# Tuning an antibody against a DUF177 protein, one side chain at a time

Target, a DUF177 domain-containing protein from a Chlamydiota bacterium: MDKRFNIYIDHLRDGSRESIDECFSSDFMDIHEDELAFERPVEVHGATYIAGDLLVLHLSLAAEATMPCAICNTGVQVKLEIPEFTQTVEMRAIKGGIFNFKELIRESLLLELPHTVECNEGHCPERKVLEKFTSKKDLHNPFSEL

Starting antibody Fv: VH: QVQLVQSGAEVKKPGSSVKVSCKASGGTFDFNIYSWVRQAPGQGLEWMGWIDELIRKPNYAQKFQGRVIITADESSNTAYMELNSLKSEDTAVYYCAKRDYRDTKDPDSDSGSSLKIWGQGTMVTVSS VL: DIVLTQTPLSLPVSLGDQASISCRSSQSLLDSDGGSQLHWYLQKPGQSPKLLIYKVSNRASGVPDRFSGSGSGTDFTLKISRVEAEDLGVYFCSQETGYMTITFGAGTKLELK

Antibody residues carry HC or LC for heavy or light chain, and unlabelled residues are the target's. Numbering is sequential along each chain. Nothing was measured: all structures and outcomes are a model's predictions.

The site combined a strand surface around Tyr49, Val56 and His58 with a largely polar stretch from Asp10 to Ser19. The first two HC loops covered the strands, the third followed Gly15 to Ser19, and the LC reached Asp10, Asp14, Ile50 and Gly52.

## Step 1: HC I55Q

HC Ile55, which rested against Val56, became glutamine. The variant was predicted to bind far less tightly than the starting design. It could not be placed reliably on the target, so its contacts are unknown, but a polar amide plausibly suits this greasy spot poorly.

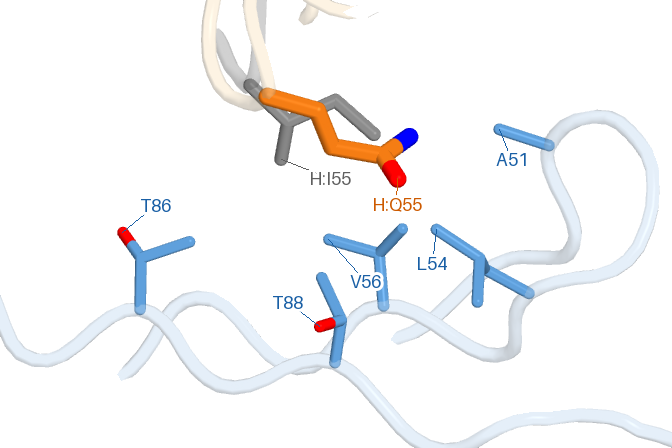
HC I55Q near Leu54, Val56 and Thr88, with the old side chain gray, the new one orange and target residues blue. These views use one predicted model apiece and draw its polar contacts as dashes; a bond that most other predictions lack is treated as absent in the text.

## Step 2: HC D52A

HC Asp52, which leaned on Tyr49 and hydrogen-bonded to it, was trimmed to alanine. Against the starting design, the computed outcome was a loss. Alanine only grazed Ala51, and new contacts elsewhere apparently could not replace aspartate's close fit with Tyr49.

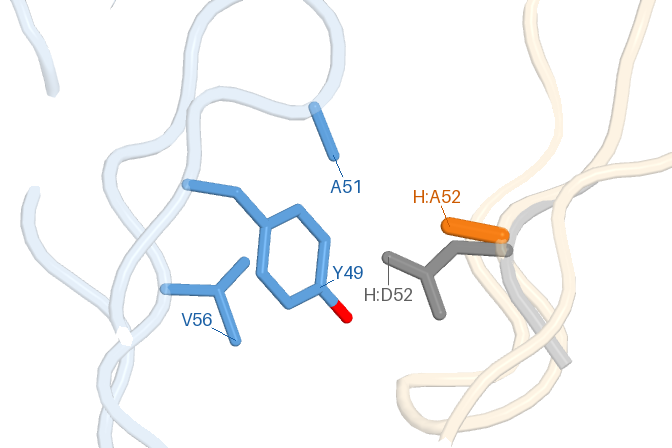
HC D52A with Tyr49, Ala51 and Val56.

## Step 3: HC I33D

Aspartate replaced HC Ile33, which touched Tyr49 and Ala51. The complex was expected to form less readily than the original. HC Asp33 found no stable partner, and HC Trp50 lost Gly52. The likely cost was trading nonpolar packing for a charge that prefers water.

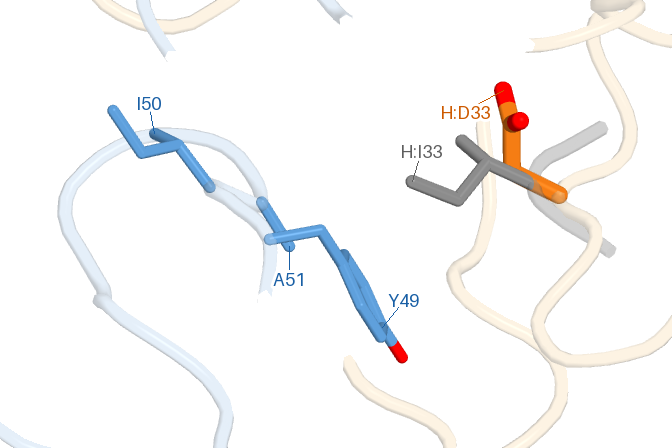
HC I33D beside Tyr49, Ile50 and Ala51.

## Step 4: HC Y101F

HC Tyr101 lay against Gly15, Arg17 and Tyr49, and this mutation removed its hydroxyl. In the model, the antibody became stickier than the starting design, making it the current lead.

The ring kept Arg17 and Tyr49 but left Gly15. Hydrogen bonds appeared from HC Arg99 to the Ile50 backbone, HC Thr104 to Glu18, and HC Ser111 to Asp14. Shedding the hydroxyl may have let the loop settle better.

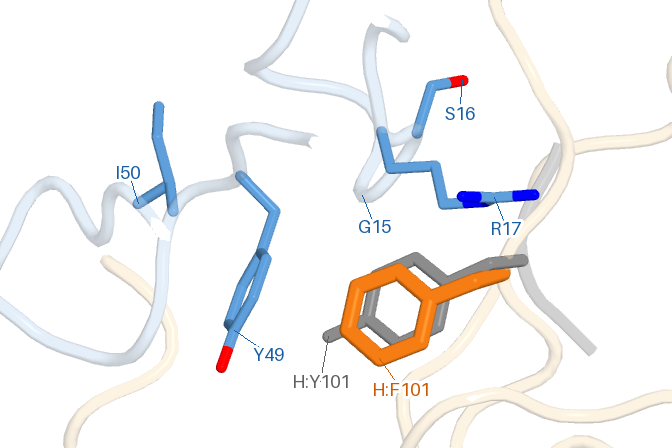
HC Y101F among Gly15, Arg17 and Tyr49.

## Step 5: HC R99F

HC Arg99, now bonded to the Ile50 backbone, became phenylalanine. The variant was predicted to underperform the current lead by a wide margin. The ring made no lasting target contact, and LC Met100 lost Gly52 and Asp53. Arginine's reach and hydrogen-bond donors probably mattered, and phenylalanine supplies neither.

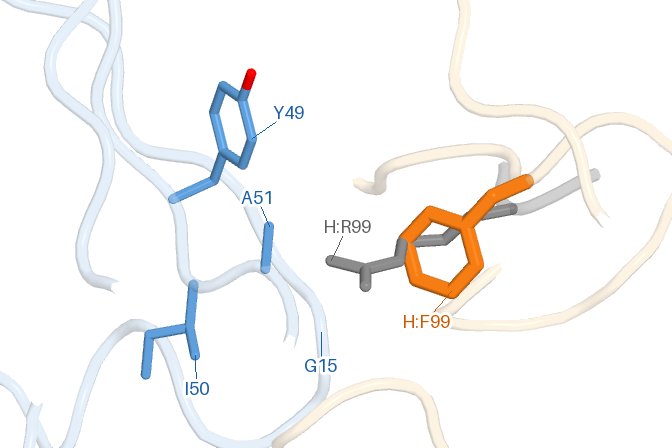
HC R99F with Gly15, Tyr49 and Ile50.

## Step 6: LC Y99L

Leucine replaced LC Tyr99, which touched Gly15 and hydrogen-bonded to the backbone of Asp14 and Gly15. The model estimated that this boosted binding, and the mutation joined the current lead.

LC Leu99 nestled against Gly15 and Ile50, while its backbone bonded to that of Gly52. LC Lys55 also gained a salt bridge to Asp14. Leucine's shape seemingly let the main chains meet, outweighing tyrosine's lost bonds.

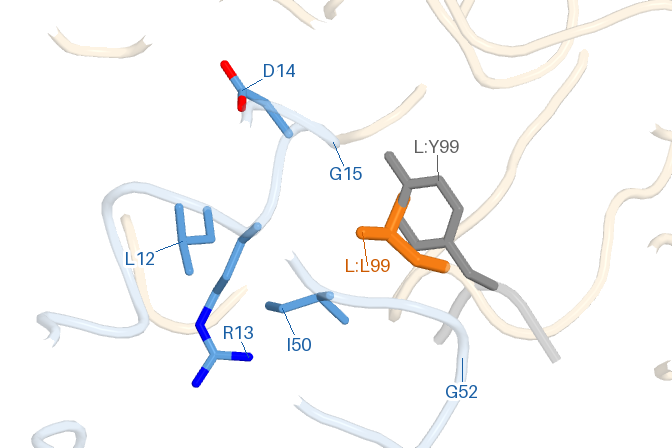
LC Y99L amid Asp14, Gly15, Ile50 and Gly52.

## Step 7: LC S32T

LC Ser32, hydrogen-bonded to Asp10 and Arg13, became threonine. The variant was modelled to bind about as tightly as the current lead, so serine stayed. Both bonds survived, suggesting that the shared hydroxyl did the work and the extra methyl was merely tolerated.

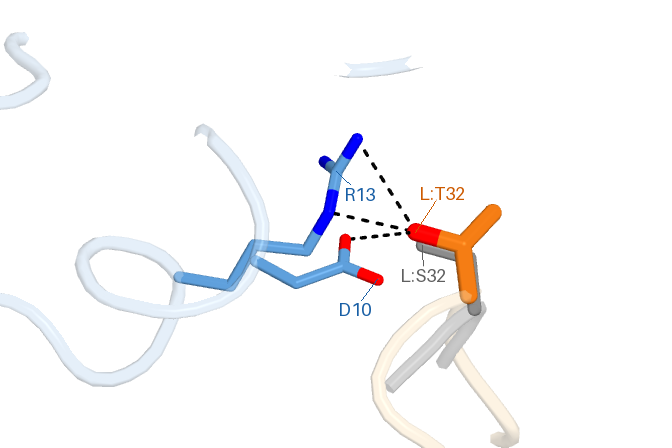
LC S32T beside Asp10 and Arg13.

## Step 8: HC R99D

HC Arg99, touching Gly15 and bonded to the Ile50 backbone, became aspartate. Relative to the current lead, the predicted result was a heavy loss. HC Asp99 hardly reached Gly15, and both HC Ile33 and HC Phe101 lost Tyr49. A short carboxylate cannot donate to a backbone carbonyl, and losing that anchor probably unsettled its neighbours.

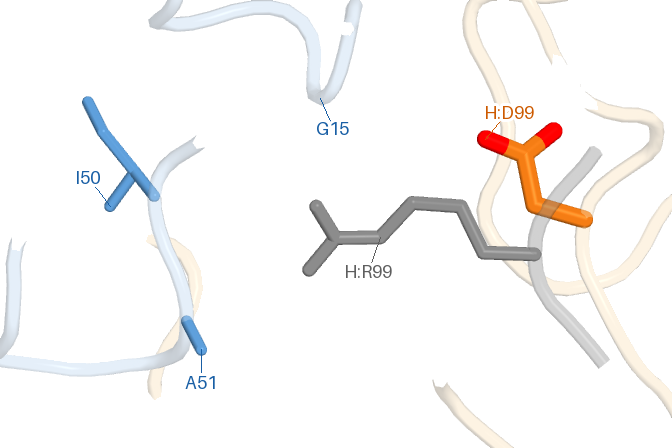
HC R99D with Gly15, Ile50 and Ala51.

## Step 9: LC Q37N

LC Gln37, which sat against Asp14, was shortened to asparagine. The complex was expected to form more readily, and this variant became the current lead.

LC Asn37 hydrogen-bonded to the Arg13 backbone, perhaps because the shorter side chain positioned its amide better. Elsewhere, HC Ile55 reached Thr88 and HC Lys57 gained Leu54 and a salt bridge to Asp53, although LC Lys55 lost its bridge to Asp14.

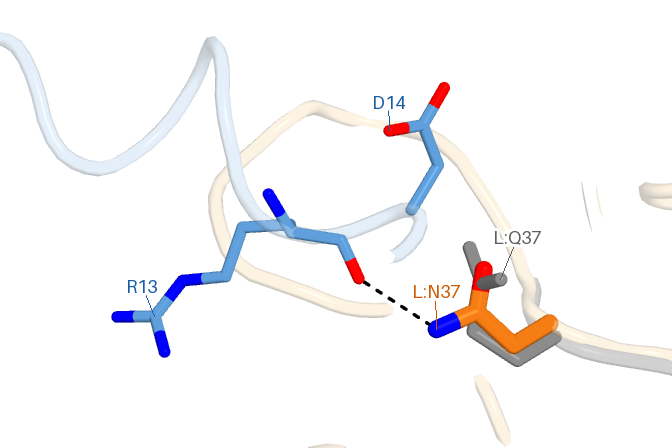
LC Q37N next to Arg13 and Asp14.

## Step 10: LC M100N

Asparagine replaced LC Met100, which lay across Gly52 and Asp53. The modelled antibody was about as sticky as the current lead, and methionine was retained. LC Asn100 touched only Gly52, so the packing against Asp53 seemed to count for little.

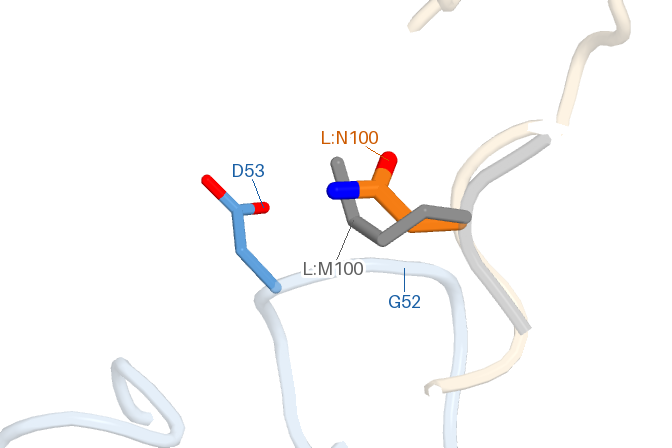
LC M100N with Gly52 and Asp53.

## Step 11: HC D52Q

HC Asp52, still packed against and bonded to Tyr49, became glutamine. In the prediction, it fell far short of the current lead.

Glutamine kept both interactions, so its own contacts do not explain the drop. However, HC Ile33 lost Tyr49, HC Leu54 lost Thr86 and HC Ile55 lost Val56. The longer, neutral side chain may have preserved its bond by displacing the surrounding loops.

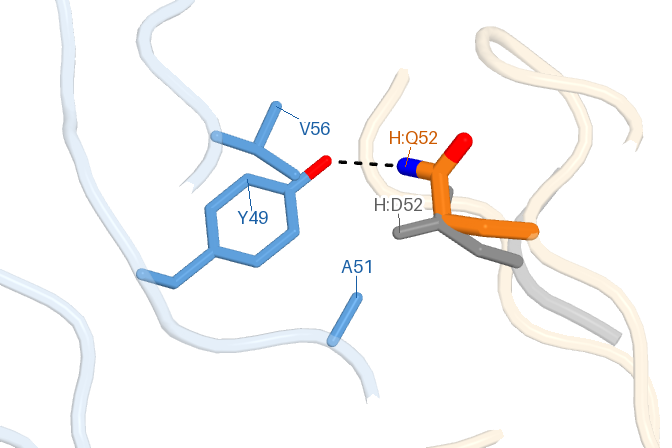
HC D52Q near Tyr49, Ala51 and Val56.

## Step 12: LC L99Q

Glutamine replaced LC Leu99, which contacted Gly15 and Ile50 and paired backbones with Gly52. The model estimated sharply diminished binding compared with the current lead. LC Gln99 touched Asp53 instead, and the salt bridges from HC Asp30 to Arg17 and HC Lys57 to Asp53 vanished. A polar tip was probably a poor match for Ile50.

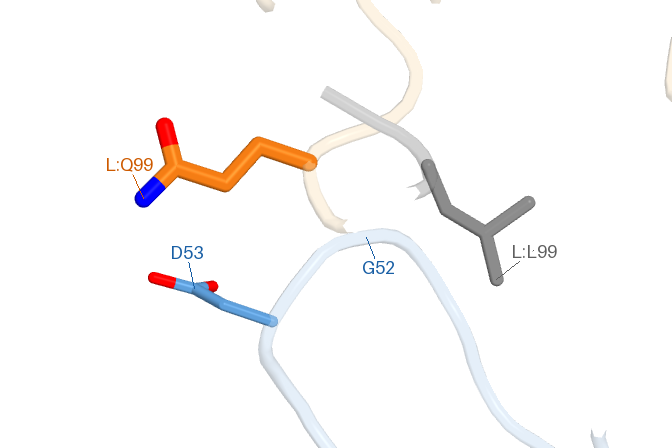
LC L99Q with Gly52 and Asp53, the old binder overlaid on the new pose.

## Step 13: LC L99I

The same LC Leu99, between Gly15, Ile50 and Gly52, became its isomer isoleucine. The variant was predicted to bind much less tightly than the current lead. It kept Ile50 but lost Gly15 and the Gly52 backbone bond, while HC Phe31 left Arg17 and Ala47. Branching closer to the main chain likely spoiled the fit despite similar hydrophobicity.

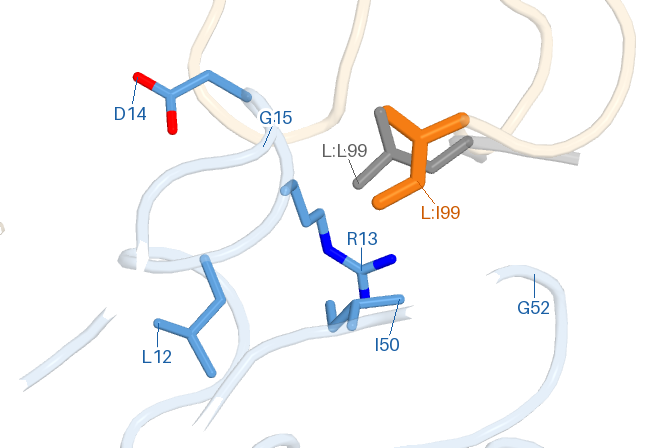
LC L99I among Gly15, Ile50 and Gly52.

## Step 14: LC D33Y

LC Asp33, resting on Asp10 and Arg13, became tyrosine. The computed outcome was a wash, leaving the current lead unchanged. The ring kept both partners and added Asp14. LC Lys55 regained its Asp14 salt bridge while HC Asp30 lost its bridge to Arg17, so the changes may have cancelled.

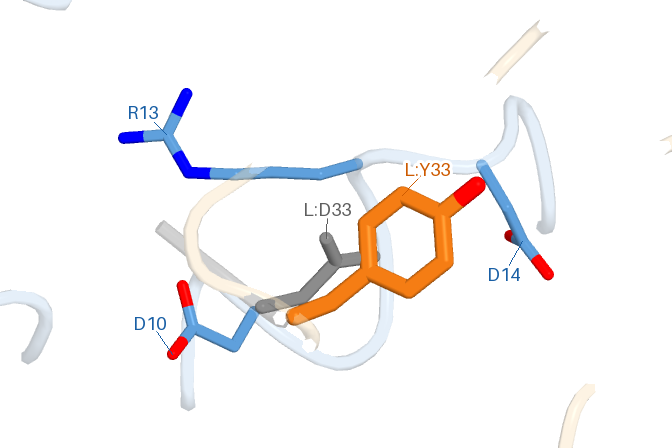
LC D33Y beside Asp10, Arg13 and Asp14.

## What this target wants

The best design combined HC Y101F with LC Q37N/Y99L and was predicted to bind far better than the start.

Final sequence: VH: QVQLVQSGAEVKKPGSSVKVSCKASGGTFDFNIYSWVRQAPGQGLEWMGWIDELIRKPNYAQKFQGRVIITADESSNTAYMELNSLKSEDTAVYYCAKRDFRDTKDPDSDSGSSLKIWGQGTMVTVSS VL: DIVLTQTPLSLPVSLGDQASISCRSSQSLLDSDGGSNLHWYLQKPGQSPKLLIYKVSNRASGVPDRFSGSGSGTDFTLKISRVEAEDLGVYFCSQETGLMTITFGAGTKLELK

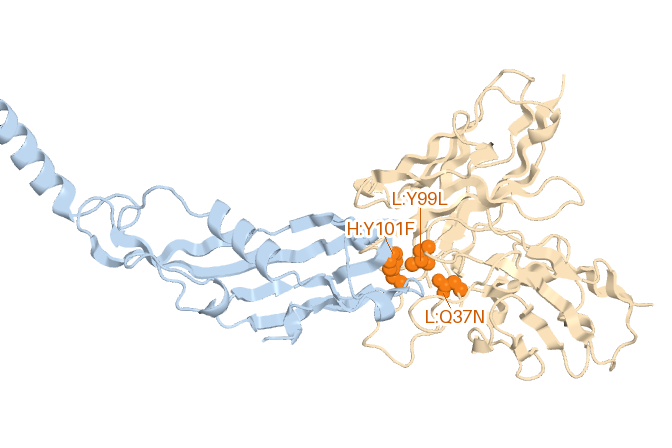
The final complex, with the target pale blue, the binder pale orange and the mutated side chains as orange spheres.

On the strand surface, the predictions favor nonpolar packing: HC Ile33 and HC Phe101 against Tyr49, and HC Ile55 against Val56, with a short HC Asp52 bonding to Tyr49. They also favor residues shaped to reach the target's backbone: a long donor in HC Arg99 for Ile50, a compact amide in LC Asn37 for Arg13, and LC Leu99 for main-chain pairing with Gly52.

LC positions 32, 33 and 100 each tolerated the one alternative tried. The predictions argue against polar replacements at HC 33, HC 55 or LC 99, and against giving up HC Arg99. They also warn against seemingly mild changes in length or branching at HC 52 and LC 99, where shape appeared to matter as much as chemistry.